Side-chain changes in a nanobody designed against an SgcJ/EcaC family oxidoreductase

A loop tryptophan was the most distinctive residue of the site examined on the SgcJ/EcaC family oxidoreductase from Streptomyces antibioticus. The binder was a 123-residue nanobody, with three complementarity-determining loops (CDR1 to CDR3) on a supporting framework.

Target sequence: MNIDTADIKAIEAIVATAERTQRAKDAEGFLALFHPDALWTTAHGKVLIGFDAIAEFTRTVLPAANWDGDVTYEAIHIEFLRPDVAAVKIRQIYHATEGDSEGSPLYVMTKQADGTWLLHAGQNTEVRV

Starting binder: QVQLQESGGGLVQAGGSLRLSCTASGRTLSSFSFGWFRQAPGKEREFVATVSARGDSTDYADSVKGRFTISRDNAKNTVYLQMNSLKPEDTAVYYCAALKLSRGGNFFADVYWGQGTQVTVSS

The predicted pose of the binder on its target:
């Protein structure tokens, strides 16, 4: 399987945009990253099936978020399952005045017919200790 | 489980004031953020105000900034929305929400909603 540098850059750009929009509480910017049929599970097990569920939850919780810290996202591994399907492991570090914490989500991204990549699935896990 | 009960809604004339309360039951919620949302007939529910778990950080929708004040009393598990200089466009059902955050803040696991309280502002 040939790995296209442009696809790696596109995937990294999605991770960077997710970081930026979450940090800015930009619900619409974050939602623009999603496939219409996306499957999402939050770090605490909230299951969101399809864009409408993801959007309702995000539009509710992201503007109301009131945290002290900042967040960084790093794509630590990109695995192409097919030329148009990538599994991406992300390290999320949350910087709070009480100390840092870490999330370890798996994102599945798919390349569309027009060459753009979208978030198709996400399963997050809070790293303990 | 968290149960939220709103109160303080009613009919008020434009320019008047109301204070909404939201009491949480079930357990101490000192680690939760709280928010107020509203939904006018035929419109989507919209964010109004939020307050951090400690009460030291607040944020407001632009449409209410300077007129509404959110606060909380953790000893009573109660959140307040003081609404001043009310306008007819503030007419809506107001909902309280309790938001449980992950430690990193971007992974809301649970949102608990109240039943809502009607606020009607007459001209």
């Amino acid at each position: 399987m040939n790995i296209d540098t442009a696809d790696i850059k596109a995937i990294e750009a999605i991770v960077a945009t997710a970081e930026r929009t979450q940090r800015a509480k930009d619900a619409e910017g974050f939602l623009a990253l999603f496939h219409p049929d996306a499957l999402w599970t939050t770090a605490h097990g909230k299951v969101l099936i399809g864009f409408d569920a993801i959007a309702e939850f995000t539009r509710t919780v992201l503007p109301a978020a009131n945290w002290d810290g900042d967040v960084t996202y790093e794509a630590i591994h990109i695995e192409f399952l097919r030329p148009d399907v990538a599994a991406v492991k992300i390290r999320q570090i949350y910087h709070a005045t009480e100390g840092d914490s870490e999330g370890s989500p798996l994102y599945v991204m798919t390349k569309q017919a027009d060459g753009t990549w979208l978030l198709h699935a996400g399963q997050n896990t809070e790293v303990r200790v | 489980q968290v149960q939220l009960q709103e109160s303080g809604g009613g009919l008020v004339q434009a320019g008047g004031s109301l204070r909404l309360s939201c009491t949480a039951s079930g357990r101490t919620l000192s680690s939760f953020s709280f928010g107020w949302f509203r939904q006018a007939p035929g419109k989507e529910r919209e964010f109004v105000a939020t307050v951090s778990a400690r009460g030291d950080s607040t944020d407001y929708a632009d449409s209410v900034k300077g007129r509404f004040t959110i606060s909380r009393d953790n000893a009573k598990n109660t959140v307040y929305l003081q609404m001043n200089s009310l306008k007819p466009e503030d007419t809506a059902v107001y909902y309280c929400a309790a938001l449980k955050l992950s430690r990193g803040g971007n992974f809301f696991a649970d949102v608990y909603w109240g039943q809502g309280t009607q606020v009607t502002v007459s001209s």

All structures were computed, and each outcome reflected a prediction model's assessment of the interface rather than a measurement. Residues were numbered sequentially along each chain, not by an antibody convention.

In the starting design, the first lead, the binder's framework rested against target Thr60, Pro63 and Ala64. CDR2 hydrogen-bonded to target Ala64 and Asn66, while CDR3 reached target His44, Phe57, Val61 and Tyr94.

Trial 1. T58S, L99W, F107D and F108V, placed together in the starting design, shifted predicted binding unfavorably. Binder Leu99 had packed against target Val61 and Ala64, binder Phe107 against target Tyr94, and binder Phe108 against target Phe57 and Val61. The variant could not be placed reliably on the target. Disruption of this nonpolar packing was a plausible cause, although no single change could be blamed.

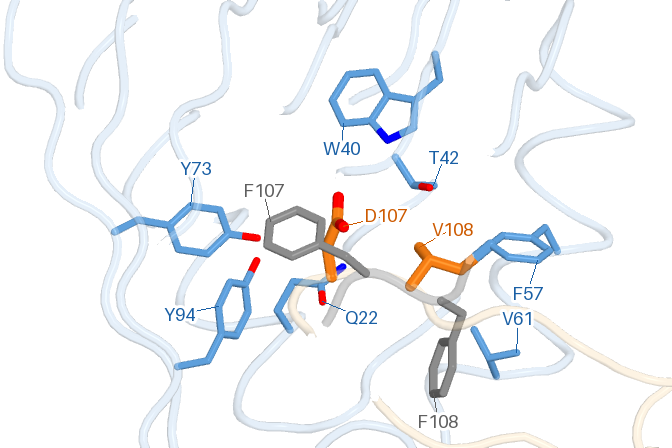
F107D and F108V near target Phe57, Val61 and Tyr94, with old side chains gray, new ones orange and target residues blue. Each close-up shows one of several predicted models, with close polar atoms joined by dashes; the text counts only contacts that most of the models share.

Trial 2. The reading for T58V, G105L and F107Y was a probable loss in predicted affinity. Binder Thr58 and Gly105 had only grazed target Asn66 and Trp67, respectively, while the backbone of binder Phe107 had hydrogen-bonded to target His44. The variant's orientation was too uncertain for new contacts to explain the loss, and the starting design remained the current lead.

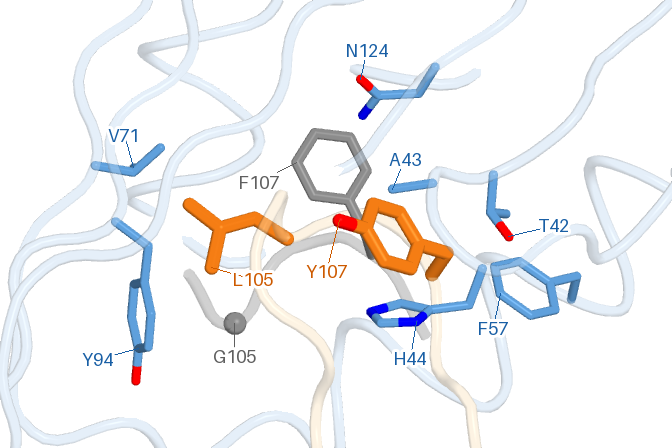
F107Y and G105L near target His44, Phe57 and Tyr94.

Trial 3. With F108N in the binder, the complex was predicted to be more stable. This CDR3 position gave up packing on target Phe57 and Val61 for hydrogen bonds to target Gln92 and Asn124, plus a backbone bond to target His44. The binder shifted, bringing its Leu101 against target Ala65 and its Arg103 against target Glu102 and Glu126. An amide can both donate and accept hydrogen bonds, which probably suited this polar patch. The change was carried forward.

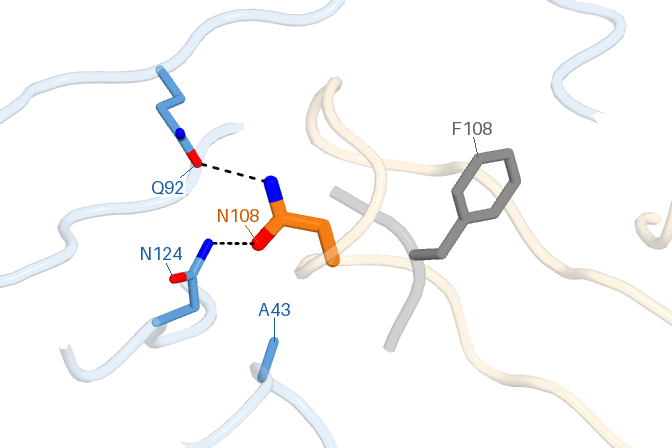
F108N near target Ala43, Gln92 and Asn124, with the old binder laid onto the new pose.

Trial 4. For G104R in CDR3, the computed verdict was much weaker binding. Like the glycine, the arginine only brushed target Val71, Tyr73 and Tyr94, and slight contacts with target Trp67 and Gln92 disappeared. Binder Arg103 also lost a salt bridge to target Glu126. In this version of the loop, the long charged side chain apparently disturbed its neighbor without finding a partner.

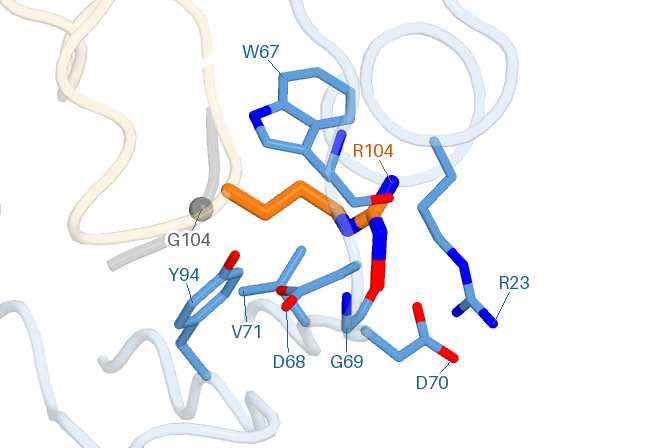
G104R near target Trp67, Val71 and Tyr94.

Trial 5. Predicted binding under N106S was impaired. Serine at this CDR3 position kept the hydrogen bonds to target Gln22 and the packing on target Val61 and Leu62, but lost the bond to target Thr58. Binder Arg103 also lost its backbone bond to target Ser101. Serine was probably too short to bridge these partners in this pose.

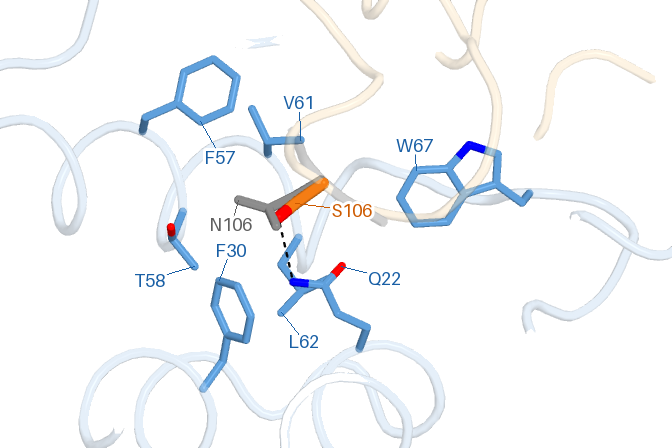
N106S near target Gln22, Thr58, Val61 and Leu62.

Trial 6. S102N, placed in the current lead, left predicted binding about where it was. The CDR3 serine had lightly touched target Tyr94 and Ser101, and asparagine made no persistent contact, so little seemed to be at stake. Serine was retained.

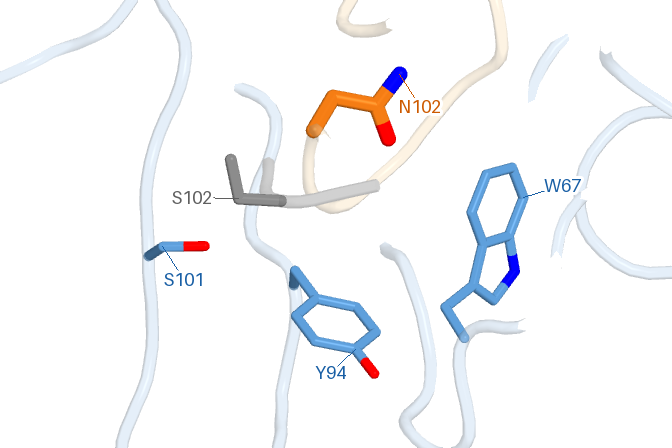
S102N near target Trp67, Tyr94 and Ser101.

Trial 7. S102Y, G105D and N106P together read as a probable gain in predicted affinity. Previously marginal CDR3 positions now packed against the target, binder Tyr102 on target His44 and binder Asp105 on target Tyr94. Binder Pro106 lay against target Trp67 and Tyr94, giving up the asparagine's bonds to target Gln22 and Thr58. The binder moved, its Glu44 forming a salt bridge with target Arg59 and its Arg103 leaving target Glu102 and Glu126. Broader aromatic contact and a stiffer loop may have helped, but the contributions could not be separated. All three changes entered the current lead.

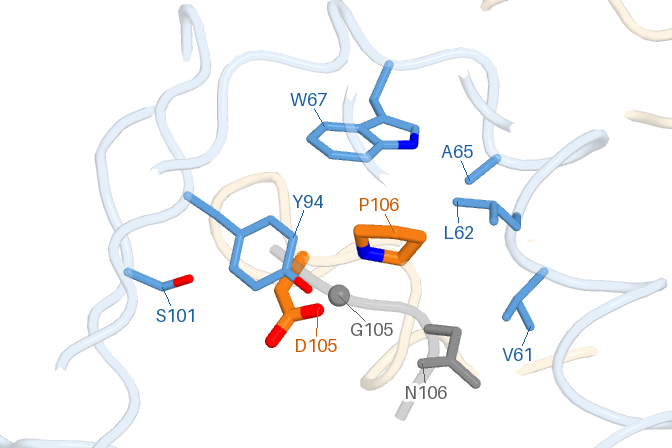
N106P and G105D near target Trp67 and Tyr94, with the old binder laid onto the new pose.

Trial 8. With T50S in CDR2, the complex was expected to be about as stable as before. Threonine had bonded to the backbone of target Ala64 and packed on target Ala64 and Asn66. Serine still packed on that alanine and bonded instead to target Pro63 and Asn66, apparently an even exchange. Threonine was retained.

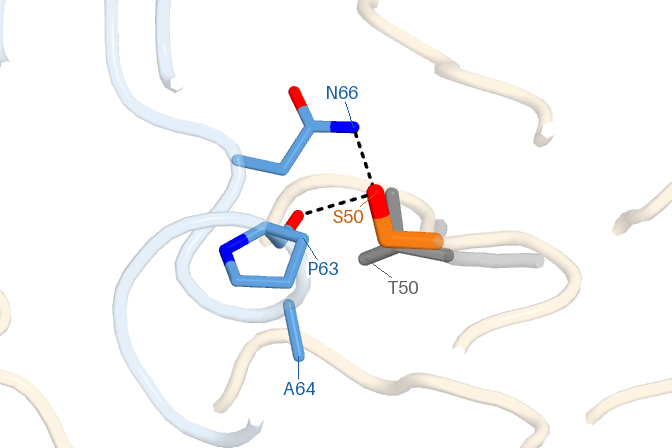
T50S near target Pro63, Ala64 and Asn66.

Trial 9. For P106I, the computed verdict was weaker binding. Proline had packed on target Trp67 and Tyr94, whereas isoleucine reached target Phe57, Thr58, Val61 and Leu62 as well as Trp67. The binder repositioned, and its Ser33 lost hydrogen bonds to the backbone of target Ala64 and Ala65. The wider nonpolar contact may not have repaid those losses or the release of proline's constraint on CDR3.

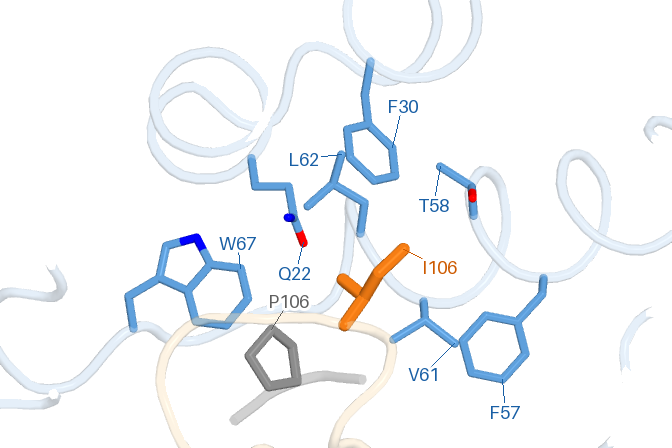
P106I near target Phe57, Val61, Leu62 and Trp67.

Trial 10. Modelled binding under S33K was severely impaired. The CDR1 serine had bonded to the backbone of target Ala64 and Ala65, and lysine kept only the former. Binder Phe37 lost its packing on target Ala64, and binder Thr50 lost its bond to the same residue. The long side chain probably crowded a closely fitted region.

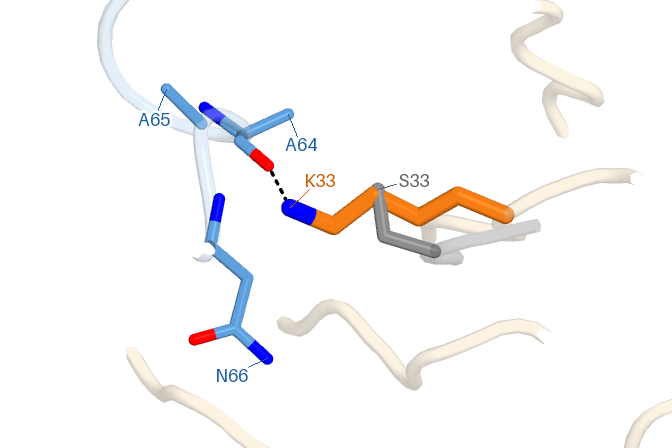
S33K near target Ala64, Ala65 and Asn66.

Trial 11. S33F, S57R, G104L and N108K, placed in the current lead, shifted predicted binding very unfavorably. Binder Phe33 and Arg57 packed on target Asn66 and Trp67, and binder Leu104 settled near target Ala43 and Glu126 in an altered pose. However, binder position 33 lost its bonds to the backbone of target Ala64 and Ala65, and binder position 108 lost those to target Ala43 and His44. Added bulk seemed a poor substitute for these bonds, though no change was isolated.

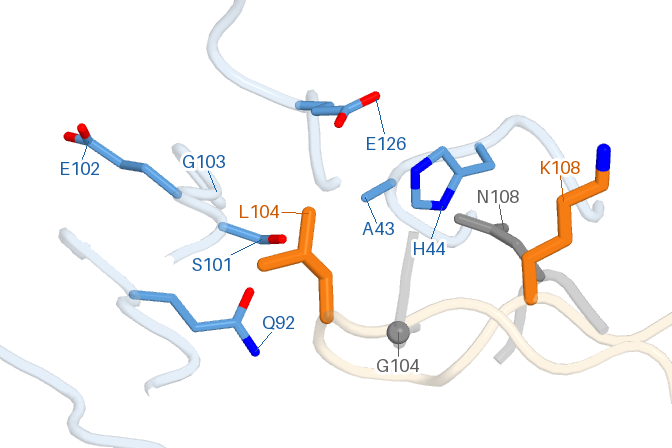
G104L and N108K near target Ala43, His44 and Glu126, with the old binder laid onto the new pose.

Trial 12. The reading for S57N was probably no real difference in predicted affinity. This CDR2 position lost its side-chain hydrogen bond to target Asn66 but kept the one from its backbone, suggesting that the former mattered little. Serine was retained.

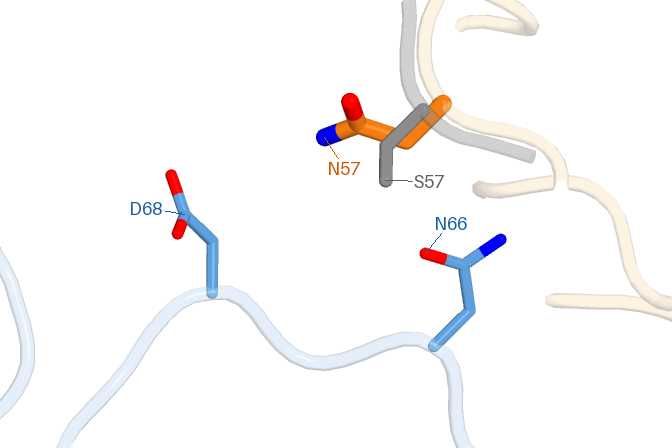
S57N near target Asn66 and Asp68.

Trial 13. Once the binder acquired L101Y, the complex was predicted to be more stable. The CDR3 leucine had packed only on target Ala65. Tyrosine packed on target Val61, Ala65 and Trp67 and hydrogen-bonded to the backbone of that valine and alanine. A ring tipped with a hydroxyl probably suited this mix of nonpolar side chains and accessible backbone. Although binder Ser33 lost its bonds to target Ala64 and Ala65, the variant became the current lead.

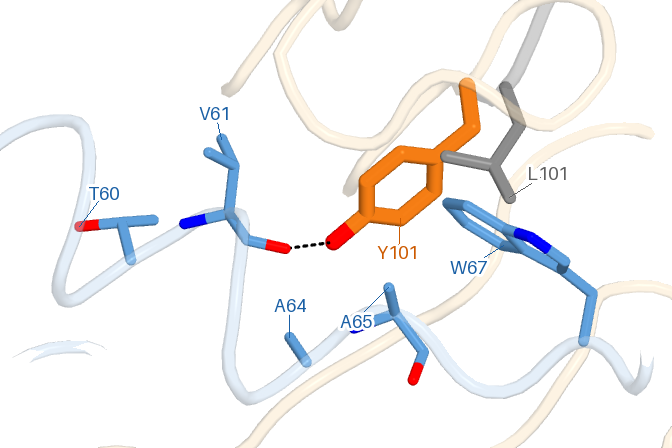
L101Y near target Val61, Ala65 and Trp67.

Trial 14. For L99V, Y101T, R103F and F107N, all in CDR3, the computed verdict was weaker binding. Binder Thr101 only skimmed the target loop that tyrosine had gripped. Binder Asn107 bonded to target Gln22 and Thr58 but lacked phenylalanine's packing on target Phe57 and Val61. New packing by binder Val99 on target Val61, and by binder Phe103 around target Ala43, apparently did not offset the removal of the rings at 101 and 107.

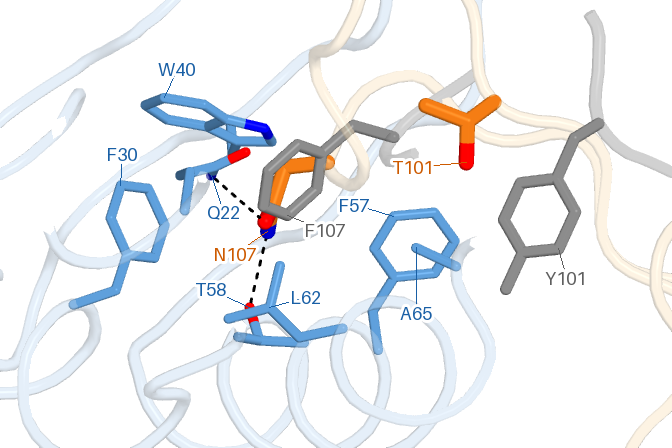
F107N and Y101T near target Gln22, Phe30, Phe57 and Ala65.

Trial 15. Predicted binding under S33A, G104A, D105G and D110P was greatly impaired. Binder Gly104 had bonded through its backbone to target Trp67, and binder Asp105 had packed on target Tyr94, while the other two positions had made little or no contact. No dependable arrangement emerged for the variant. Moving a glycine and adding a proline may have reshaped CDR3, but this could not be confirmed.

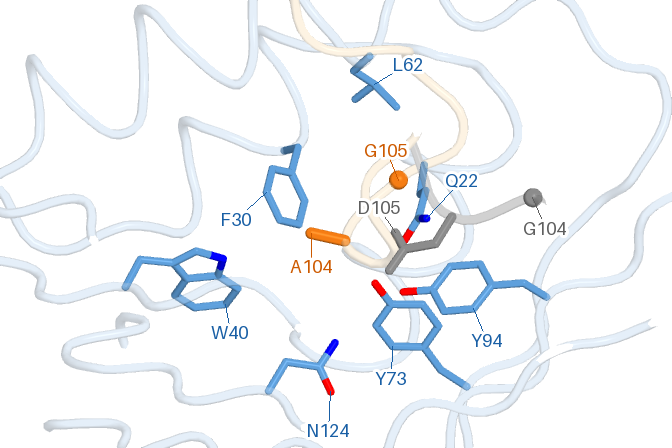
G104A and D105G near target Gln22, Tyr73 and Tyr94, with the variant laid onto the earlier design's pose.

Trial 16. N108L, placed in the current lead, shifted predicted binding unfavorably. Leucine packed on target Ala43 and His44 but could not reproduce asparagine's hydrogen bond to the histidine. Binder Arg103 also lost its bond to the backbone of target Asp100. Because leucine and asparagine are similar in shape, the result suggested that polarity mattered here.

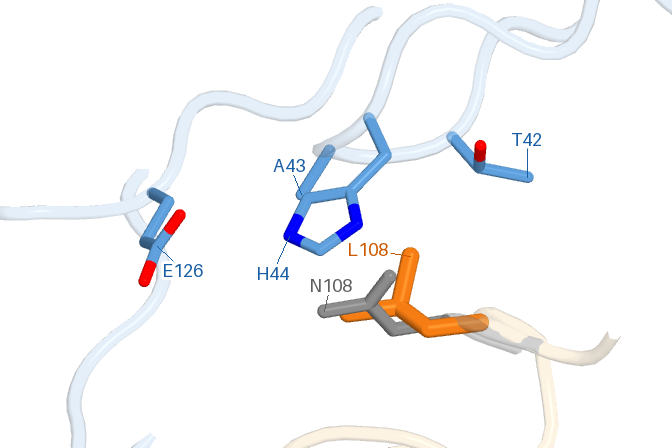
N108L near target Ala43, His44 and Glu126.

Trial 17. S57D, F107N and A109V read as a probable loss in predicted affinity. Binder Phe107 had nestled among target Gln22, Phe30, Phe57, Thr58 and Val61, whereas asparagine only bonded to the glutamine. Binder Asp57 lost the hydrogen bonds to target Asn66, and binder Val109 added contact with target Phe57. Vacating a largely nonpolar pocket was a likely contributor, though it was not tested alone.

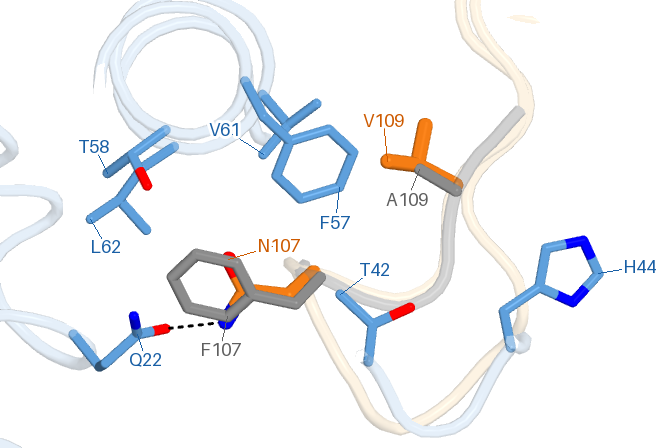
F107N and A109V near target Gln22, Phe57 and Val61.

Trial 18. With D56G, L99I, R103S and G104R, the complex was predicted to be more stable. Binder Arg104 kept glycine's backbone bond to target Trp67, packed on target Trp67, Tyr94 and Ala96, and formed a salt bridge with target Glu98. Binder Ser103 gave up bonds to target Asp100 and Ser101, binder Ile99 made only glancing contact, and binder position 56 still had no stable partner. Unlike in trial 4, the new arginine found an acidic partner, perhaps because the surrounding loop had changed. Its contribution was not isolated, and all four changes were kept.

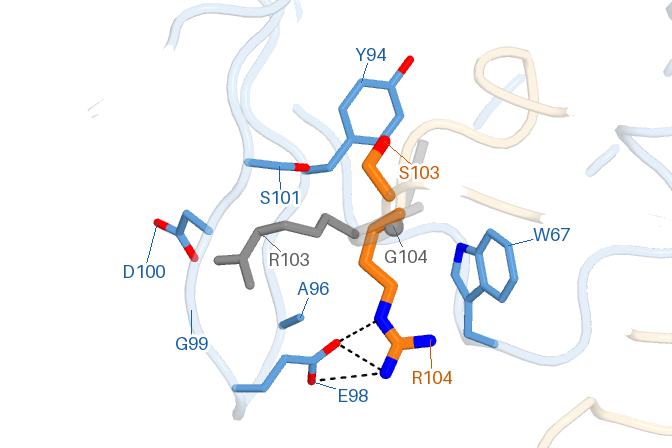
G104R and R103S near target Trp67, Tyr94, Ala96 and Glu98.

The design from trial 18 was the best overall, with a confidently modelled interface and far better predicted binding than the start. It carried D56G, L99I, L101Y, S102Y, R103S, G104R, G105D, N106P and F108N.

Final binder: QVQLQESGGGLVQAGGSLRLSCTASGRTLSSFSFGWFRQAPGKEREFVATVSARGGSTDYADSVKGRFTISRDNAKNTVYLQMNSLKPEDTAVYYCAAIKYYSRDPFNADVYWGQGTQVTVSS

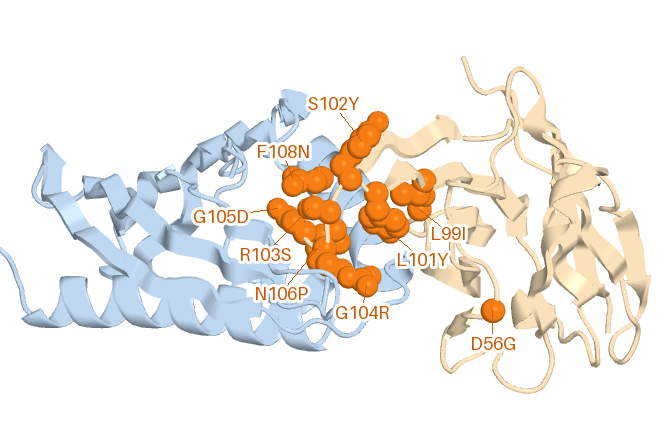
The final complex, with the target pale blue, the binder pale orange and side chains that differ from the start as orange spheres.

The predictions favored a CDR3 that gathered around target Trp67 and Tyr94. In the binder, this meant a hydrogen-bonding aromatic at 101 and a rigid proline at 106, both supported by single changes. Binder Arg104, paired with target Glu98, and binder Asp105, bonded to target Tyr94, were favored only within groups of changes, as was binder Tyr102 against target His44. Binder position 108 did best with a small amide beside target Ala43 and His44, and position 107 with phenylalanine against target Phe30, Phe57 and Val61. Outside CDR3, binder Phe37, Phe47 and Trp113 covered target Thr60, Pro63 and Ala64, binder Glu44 paired with target Arg59, and either threonine or serine served at binder position 50.

The predictions argued against lysine at binder position 33, isoleucine in place of proline at 106, leucine or phenylalanine at 108, and arginine at 104 in a loop that left it without a partner. Every variant that replaced binder Ser33 or Phe107 was also predicted to bind less well, mostly with other changes present, which favored keeping the first small and polar and the second aromatic and nonpolar.